Interviewer: The target is an acyl-CoA thioesterase from Dyella, possibly just one domain of it: MSASDTICVSRIFRPKPYEVDFTGFLSNTVALRWMEDMRVDMMRDAFASFGHELRENLSVIAEAHINYLRPITYTDVIVGQLSIALLSLVKWRVDFTFRFADRDVKAITAHQVGVFIDAESHRPRKIPSPLVDAIGNVPRTPTGYALQHHATIEAI

The starting design is a 66-residue minibinder: MSEEQKLDLLKIYLDDLKEQFEEIDNLEDVSEEEKLKKKEEAIEFMLLQYADAVEILGAYYAQAAQ

This is the structural model for those sequences.
Amino acid sequence: MSASDTICVSRIFRPKPYEVDFTGFLSNTVALRWMEDMRVDMMRDAFASFGHELRENLSVIAEAHINYLRPITYTDVIVGQLSIALLSLVKWRVDFTFRFADRDVKAITAHQVGVFIDAESHRPRKIPSPLVDAIGNVPRTPTGYALQHHATIEAI
Amino acid sequence: MSEEQKLDLLKIYLDDLKEQFEEIDNLEDVSEEEKLKKKEEAIEFMLLQYADAVEILGAYYAQAAQ
Repeated sequence: MSASDTICVSRIFRPKPYEVDFTGFLSNTVALRWMEDMRVDMMRDAFASFGHELRENLSVIAEAHINYLRPITYTDVIVGQLSIALLSLVKWRVDFTFRFADRDVKAITAHQVGVFIDAESHRPRKIPSPLVDAIGNVPRTPTGYALQHHATIEAI
Repeated sequence: MSEEQKLDLLKIYLDDLKEQFEEIDNLEDVSEEEKLKKKEEAIEFMLLQYADAVEILGAYYAQAAQ
């Protein structure tokens, strides 16, 4: 497997006045919305041709981890980057970095782990075939699993 | 996770294992003994992945039920 086959989405964020709290810093919950926006960008831009088939599936988050490394202020310009990897037949992982545009320093790092369920019955589903084709191979060995996991964490 | 949900998940993994067995059977210049070893390794890894999948989906379903 190779990190070079991972989908990468990039987006520029400029904090809005109502996103900055009384401390002068971006509210911590705003990062969650930025991450959601980027996942939507990925589905719309990278997987647009698979929209019909993907409607039968709900993509749901089961785990999330966020590190707030540096405060973000109203005047900052932030570059968000997202990468995705498949950890198993049912598990996906996305990794985020949010960097200050003017100095290439990380303000926030995060990852989310999720699964797919049937949109109607909510029963477990494997990752849809169009996503497997676009993202890359699901690990079939312990070594492949470990490499995929490390590549996803390190790729951003 | 309900037993029904676990069986749905198991079917996902068993279907993939069937594909792996077909791929192993079609390998050229590989002895039957080596093919058997590859199949045993695939079974063992599938069981680990299934247990992991039960854990992550179980956590999600427990969260959604609250």

Where do they meet?

Designer: The binder's first helix lies along target loops bearing L89, V90, R123 to K126, and R140. Its second covers strand residues, including A62, E63, K91, V115 and I117, and reaches Y145. All structures and binding outcomes here are computed, not measured.

Interviewer: In round one, does I12L strengthen binding? Binder I12 rests against target L89, V90, R125 and K126.

Designer: No, predicted binding gets weaker, so I12 stays. The complex has no reliable pose, leaving it only a guess that isoleucine's shape fits these loops better.

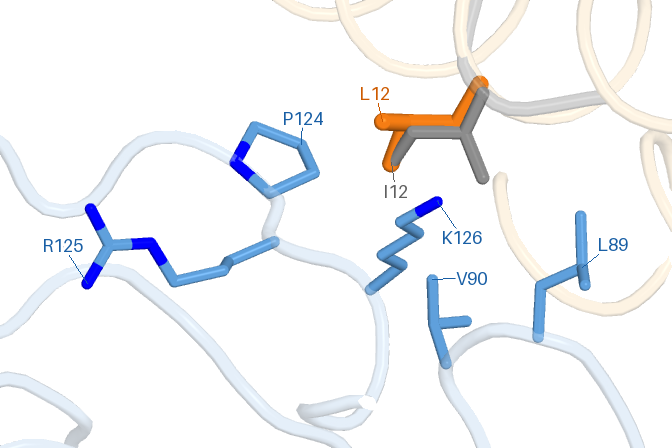
I12L near target L89, V90 and P124 to K126, with the old side chain gray, the new one orange and target residues blue. In every panel, a dashed line is a polar contact in that particular model; some don't hold up in repeat predictions, and the text doesn't count them.

Interviewer: With A59K, does the binder become less sticky? A59, on the second helix, has no consistent target contact.

Designer: No, it is predicted to become far stickier, and this becomes the running best. K59 forms a salt bridge with target E63, probably exploiting a charge alanine cannot pair with. Binder L9 also gains contact with target P124, and binder Q63 hydrogen-bonds to target A62's backbone.

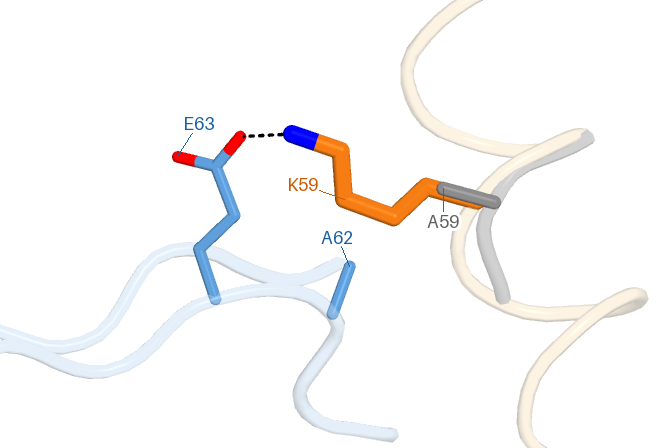
A59K beside target A62 and E63.

Interviewer: How does E4D compare with the running best? Binder E4 lies against target R123 and forms a salt bridge with it.

Designer: Predicted affinity matches closely, so E4 stays. The shorter D4 makes only a backbone hydrogen bond to R123, suggesting this bridge is dispensable.

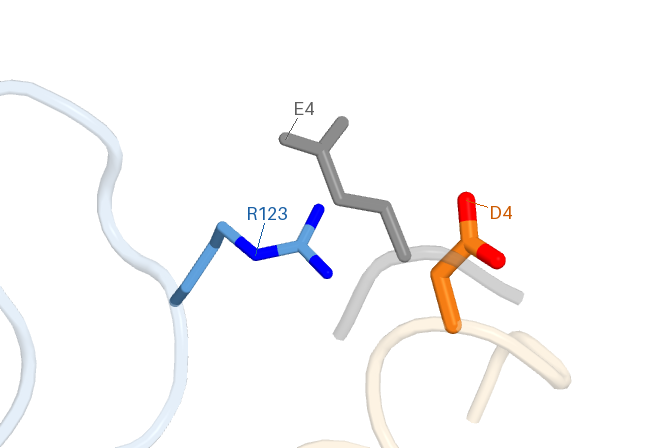
E4D beside target R123.

Interviewer: Does E4Y, replacing that same R123 partner, strengthen binding?

Designer: No, modelled binding weakens. Y4 hardly reaches R123, and binder Y13 loses target V90, though binder D8 and I12 gain contacts. Since aspartate is tolerated, lost negative charge or added bulk probably matters more than the bridge itself.

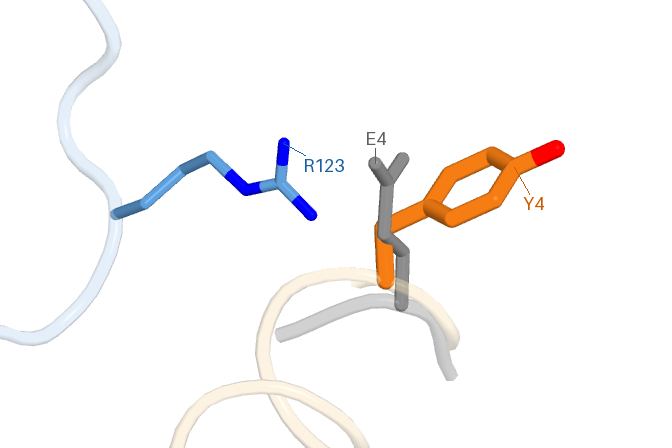
E4Y beside target R123.

Interviewer: Is the binder less sticky with I56Y? I56 nestles among target A62, E63, K91, V113 and V115.

Designer: Yes, far less sticky in the prediction. Y56 keeps those neighbours and hydrogen-bonds to E63, but binder K59 no longer lies against E63, and Y13 loses target V90. The ring probably crowds a space suited to isoleucine.

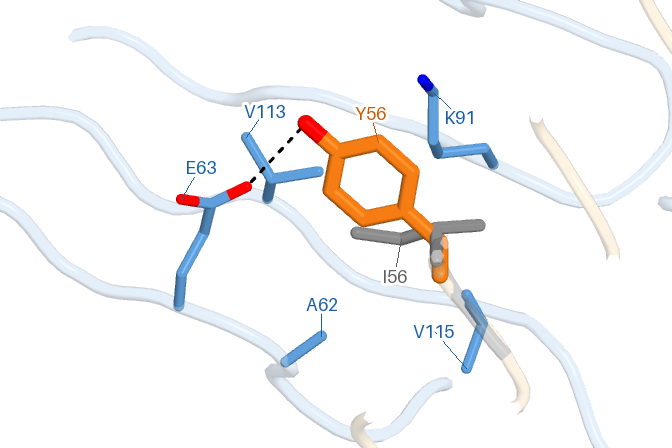
I56Y among target A62, E63, K91, V113 and V115.

Interviewer: How does L9K compare? Binder L9 sits against target P124.

Designer: Its predicted affinity falls far short. The binder adopts another pose, with K9 hydrogen-bonding to target N67 and the backbone of I66. A charge may be unwelcome in the original nonpolar contact.

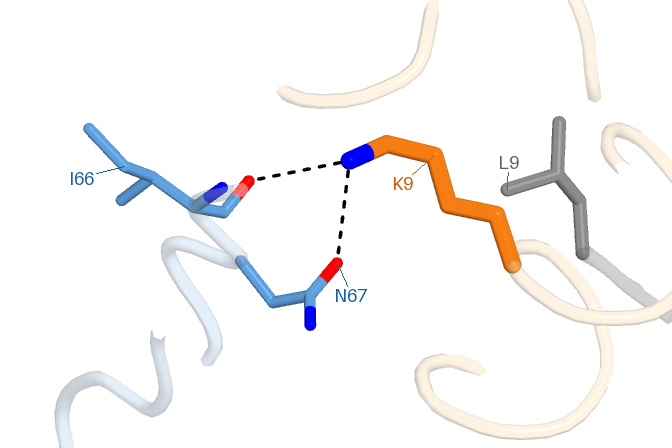
L9K near target I66 and N67, with the old binder superimposed on the new pose.

Interviewer: Does L48F strengthen binding? L48, on the second helix, makes no regular contact with the target.

Designer: No, computed binding stays about the same, so L48 remains. F48 reaches target Y145, and binder I12 gains target V90, but these contacts apparently add little.

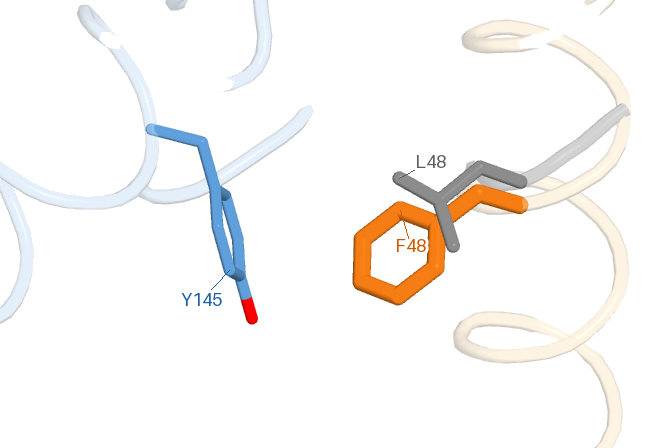
L48F beside target Y145.

Interviewer: Does D16V make it less sticky? Binder D16 touches target L89 and forms a salt bridge with R140.

Designer: Yes, much less, by prediction. V16 keeps L89 but cannot pair with R140, and binder Q20 loses R140 too. Losing the acid is a likely cause, and valine also tends to destabilize helices.

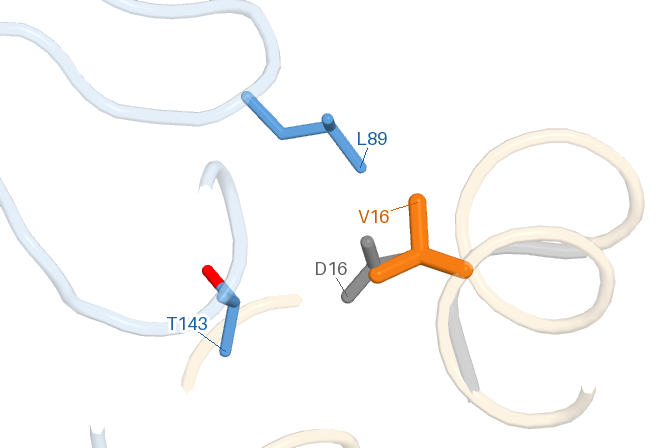
D16V near target L89 and T143, with the old binder overlaid on the new pose.

Interviewer: How does D52A compare with the running best? Binder D52 forms a salt bridge with target K91.

Designer: It falls short in predicted affinity. A52 only grazes target K91 and I156. Contacts shift on the first helix too: L9 trades target P124 for V90, I12 gains V90, and Y13 hydrogen-bonds to S88. These apparently cannot replace the charge pair.

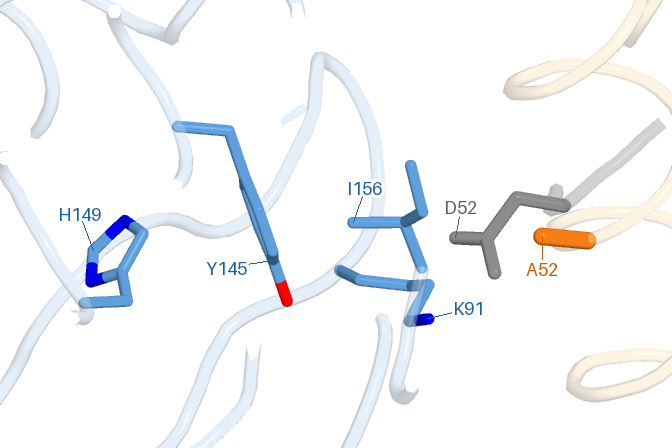
D52A near target K91, Y145, H149 and I156.

Interviewer: Does D25E strengthen binding? D25, on the first helix, has no lasting target contact.

Designer: No, predicted binding is about the same, and D25 stays. E25 also finds no partner, as expected for a conservative substitution away from the interface.

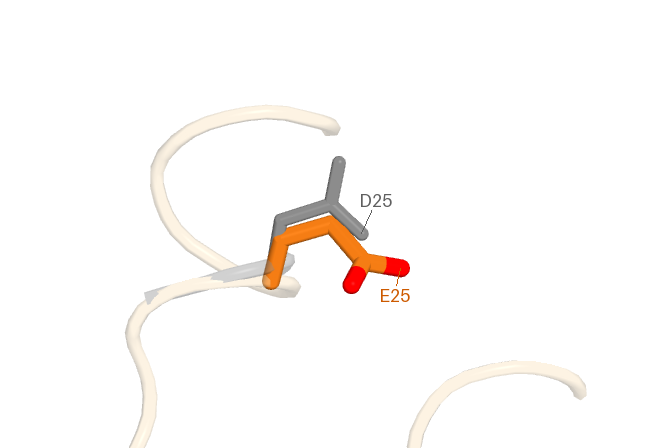
D25E, with no target residue close enough to draw.

Interviewer: Back at the partner of target K91, is the binder less sticky with D52F?

Designer: Yes, the modelled loss is large. F52 merely brushes target K91 and Y145, and the first helix's contacts shift as with alanine. Both substitutions remove the bridge, suggesting the acid matters, and the ring's bulk may add a further cost.

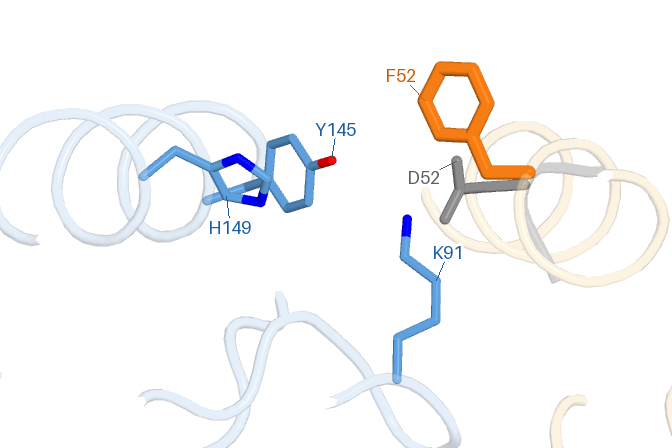
D52F near target K91, Y145 and H149.

Interviewer: How does D8G compare? Binder D8 forms a salt bridge with target R123 and touches P124.

Designer: It falls far below in predicted affinity. G8 holds neither contact. Binder L9 and I12 gain target V90, while Y13 exchanges it for a hydrogen bond to S88. Both the missing bridge and glycine's tendency to loosen helices could contribute.

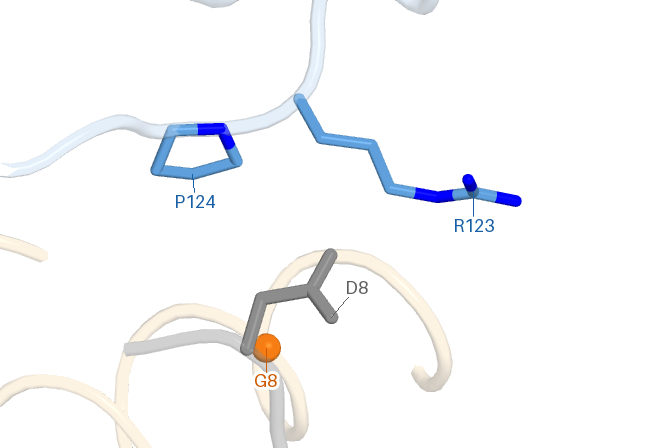
D8G beside target R123 and P124.

Interviewer: Does L48I strengthen binding? Again, the leucine has no steady target partner.

Designer: No, computed binding is essentially unchanged, so L48 stays. I48 has no steady partner either. With phenylalanine also tolerated, this position seems peripheral.

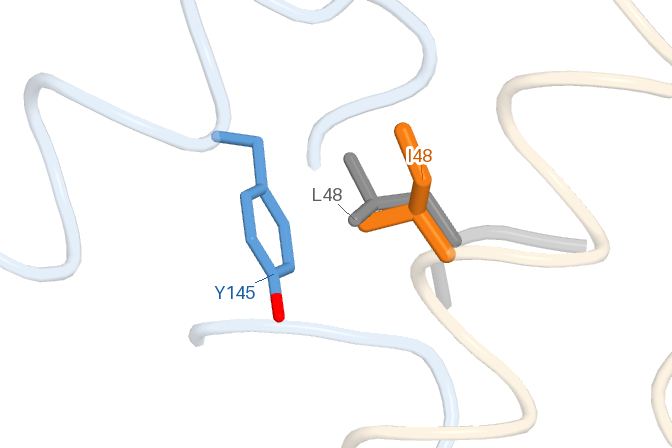
L48I near target Y145.

Interviewer: With L57F, does the binder become less sticky? L57, on the second helix, contacts target V115 and P124.

Designer: No, it is predicted to be stickier, and becomes the running best, keeping K59. F57 retains both contacts and adds target V90 and I117, so the ring probably fills this hydrophobic patch more completely. Binder Q49 also gains contact with target Y145.

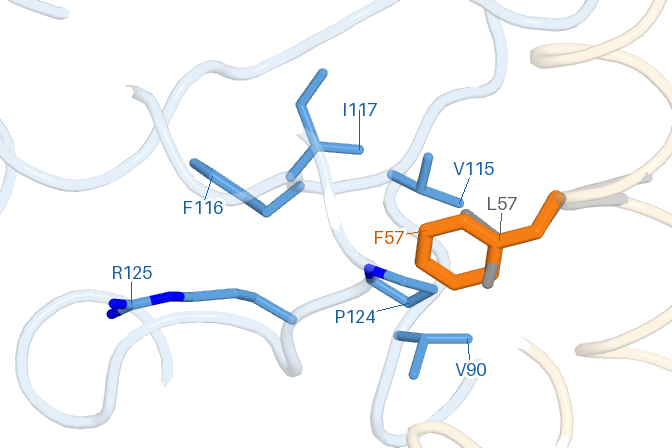
L57F among target V90, V115 to I117, P124 and R125.

Interviewer: How does F45N compare with this running best? Binder F45 covers target P139, R140, T141, P142 and Y145.

Designer: Predicted affinity is about level, and F45 stays. N45 only skims R140 and P142, and binder Q49 loses Y145. The contacts don't explain why shedding so much packing costs so little.

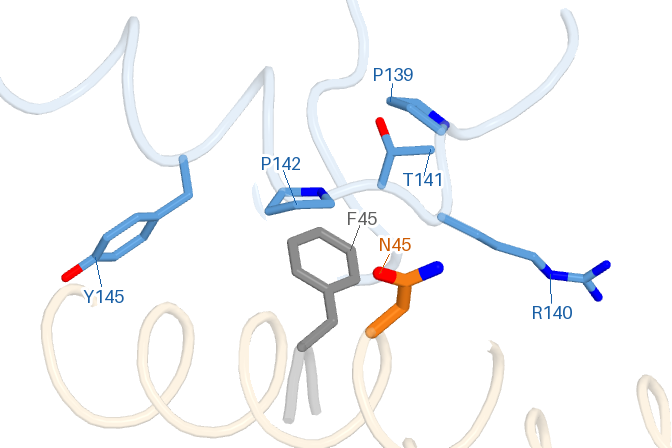
F45N near target P139 to P142 and Y145.

Interviewer: Does Q5E strengthen binding? Binder Q5, early in the first helix, leans on target P124.

Designer: No, modelled binding stays about the same, so Q5 remains. E5 keeps P124, while binder Q49 loses target Y145. The added charge finds no salt bridge.

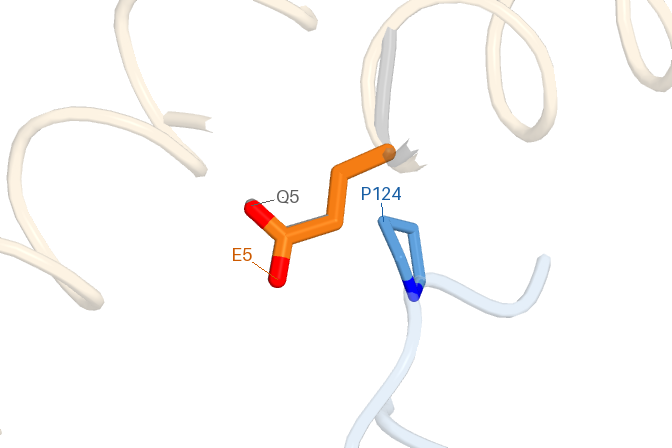
Q5E beside target P124.

Interviewer: Is the binder less sticky with Q5F, at that same P124 contact?

Designer: No, equally sticky by prediction, and it isn't kept. F5 still touches P124, while binder F45 and Q49 both lose target Y145. A ring seems to offer no advantage here.

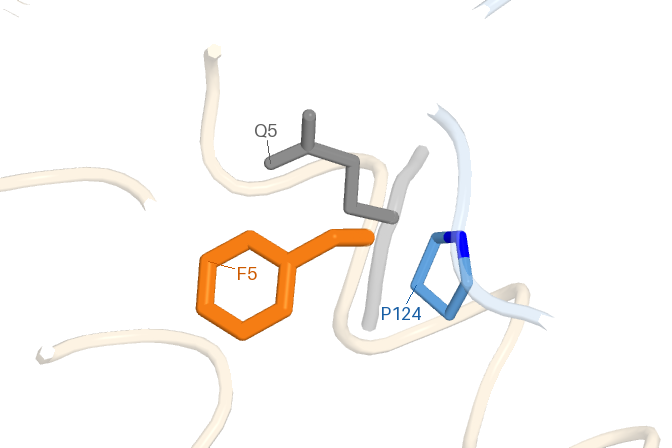
Q5F beside target P124.

Interviewer: And how does Q5L compare, replacing the glutamine against target P124?

Designer: It closely matches the running best in predicted affinity, and Q5 stays. L5 touches target R123 as well as P124, and binder Q49 again loses target Y145. Position 5 appears indifferent to these changes in chemistry.

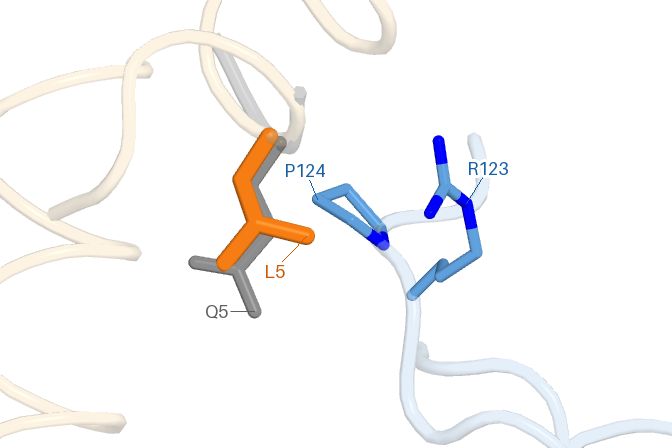
Q5L beside target R123 and P124.

Interviewer: Which design is best overall?

Designer: A59K/L57F, which has a confidently modelled interface and is predicted to bind far better than the start: MSEEQKLDLLKIYLDDLKEQFEEIDNLEDVSEEEKLKKKEEAIEFMLLQYADAVEIFGKYYAQAAQ

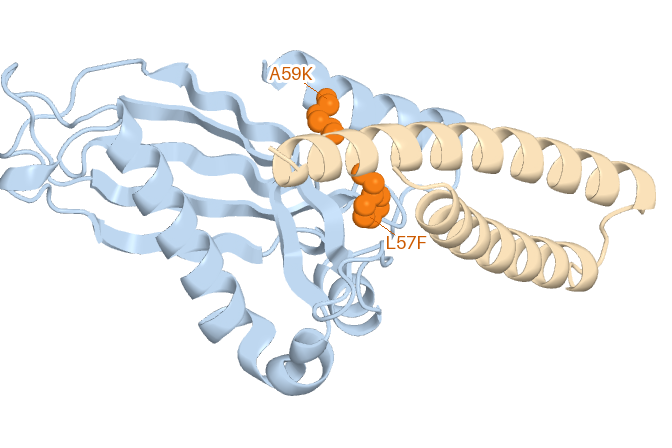
The whole final complex, with the target pale blue, the binder pale orange and the side chains that differ from the start as orange spheres.

Interviewer: What does this target want from a binder?

Designer: The predictions favor well-fitted hydrophobic side chains flanked by complementary charges. On the second helix, that means phenylalanine at 57 against target V90, V115, I117 and P124, isoleucine at 56, lysine at 59 for target E63, and aspartate at 52 for target K91. Binder Y60 and Y61 also contact the target, but are untested.

On the first helix, they favor leucine at 9, isoleucine at 12, an acid at 4, and aspartate at 8 for target R123. Aspartate is also preferred to valine at 16, although its bridge to target R140 is absent from the final model, where binder E23 pairs with that arginine.

Binder positions 5, 25, 45 and 48 tolerate the substitutions tried, without predicted gain. The predictions argue against replacing the acids at 4, 8, 16 and 52 with uncharged residues, putting lysine at 9, or enlarging 56 to tyrosine. An extra contact alone is not enough: added bulk helps at 57, where there seems to be room to fill.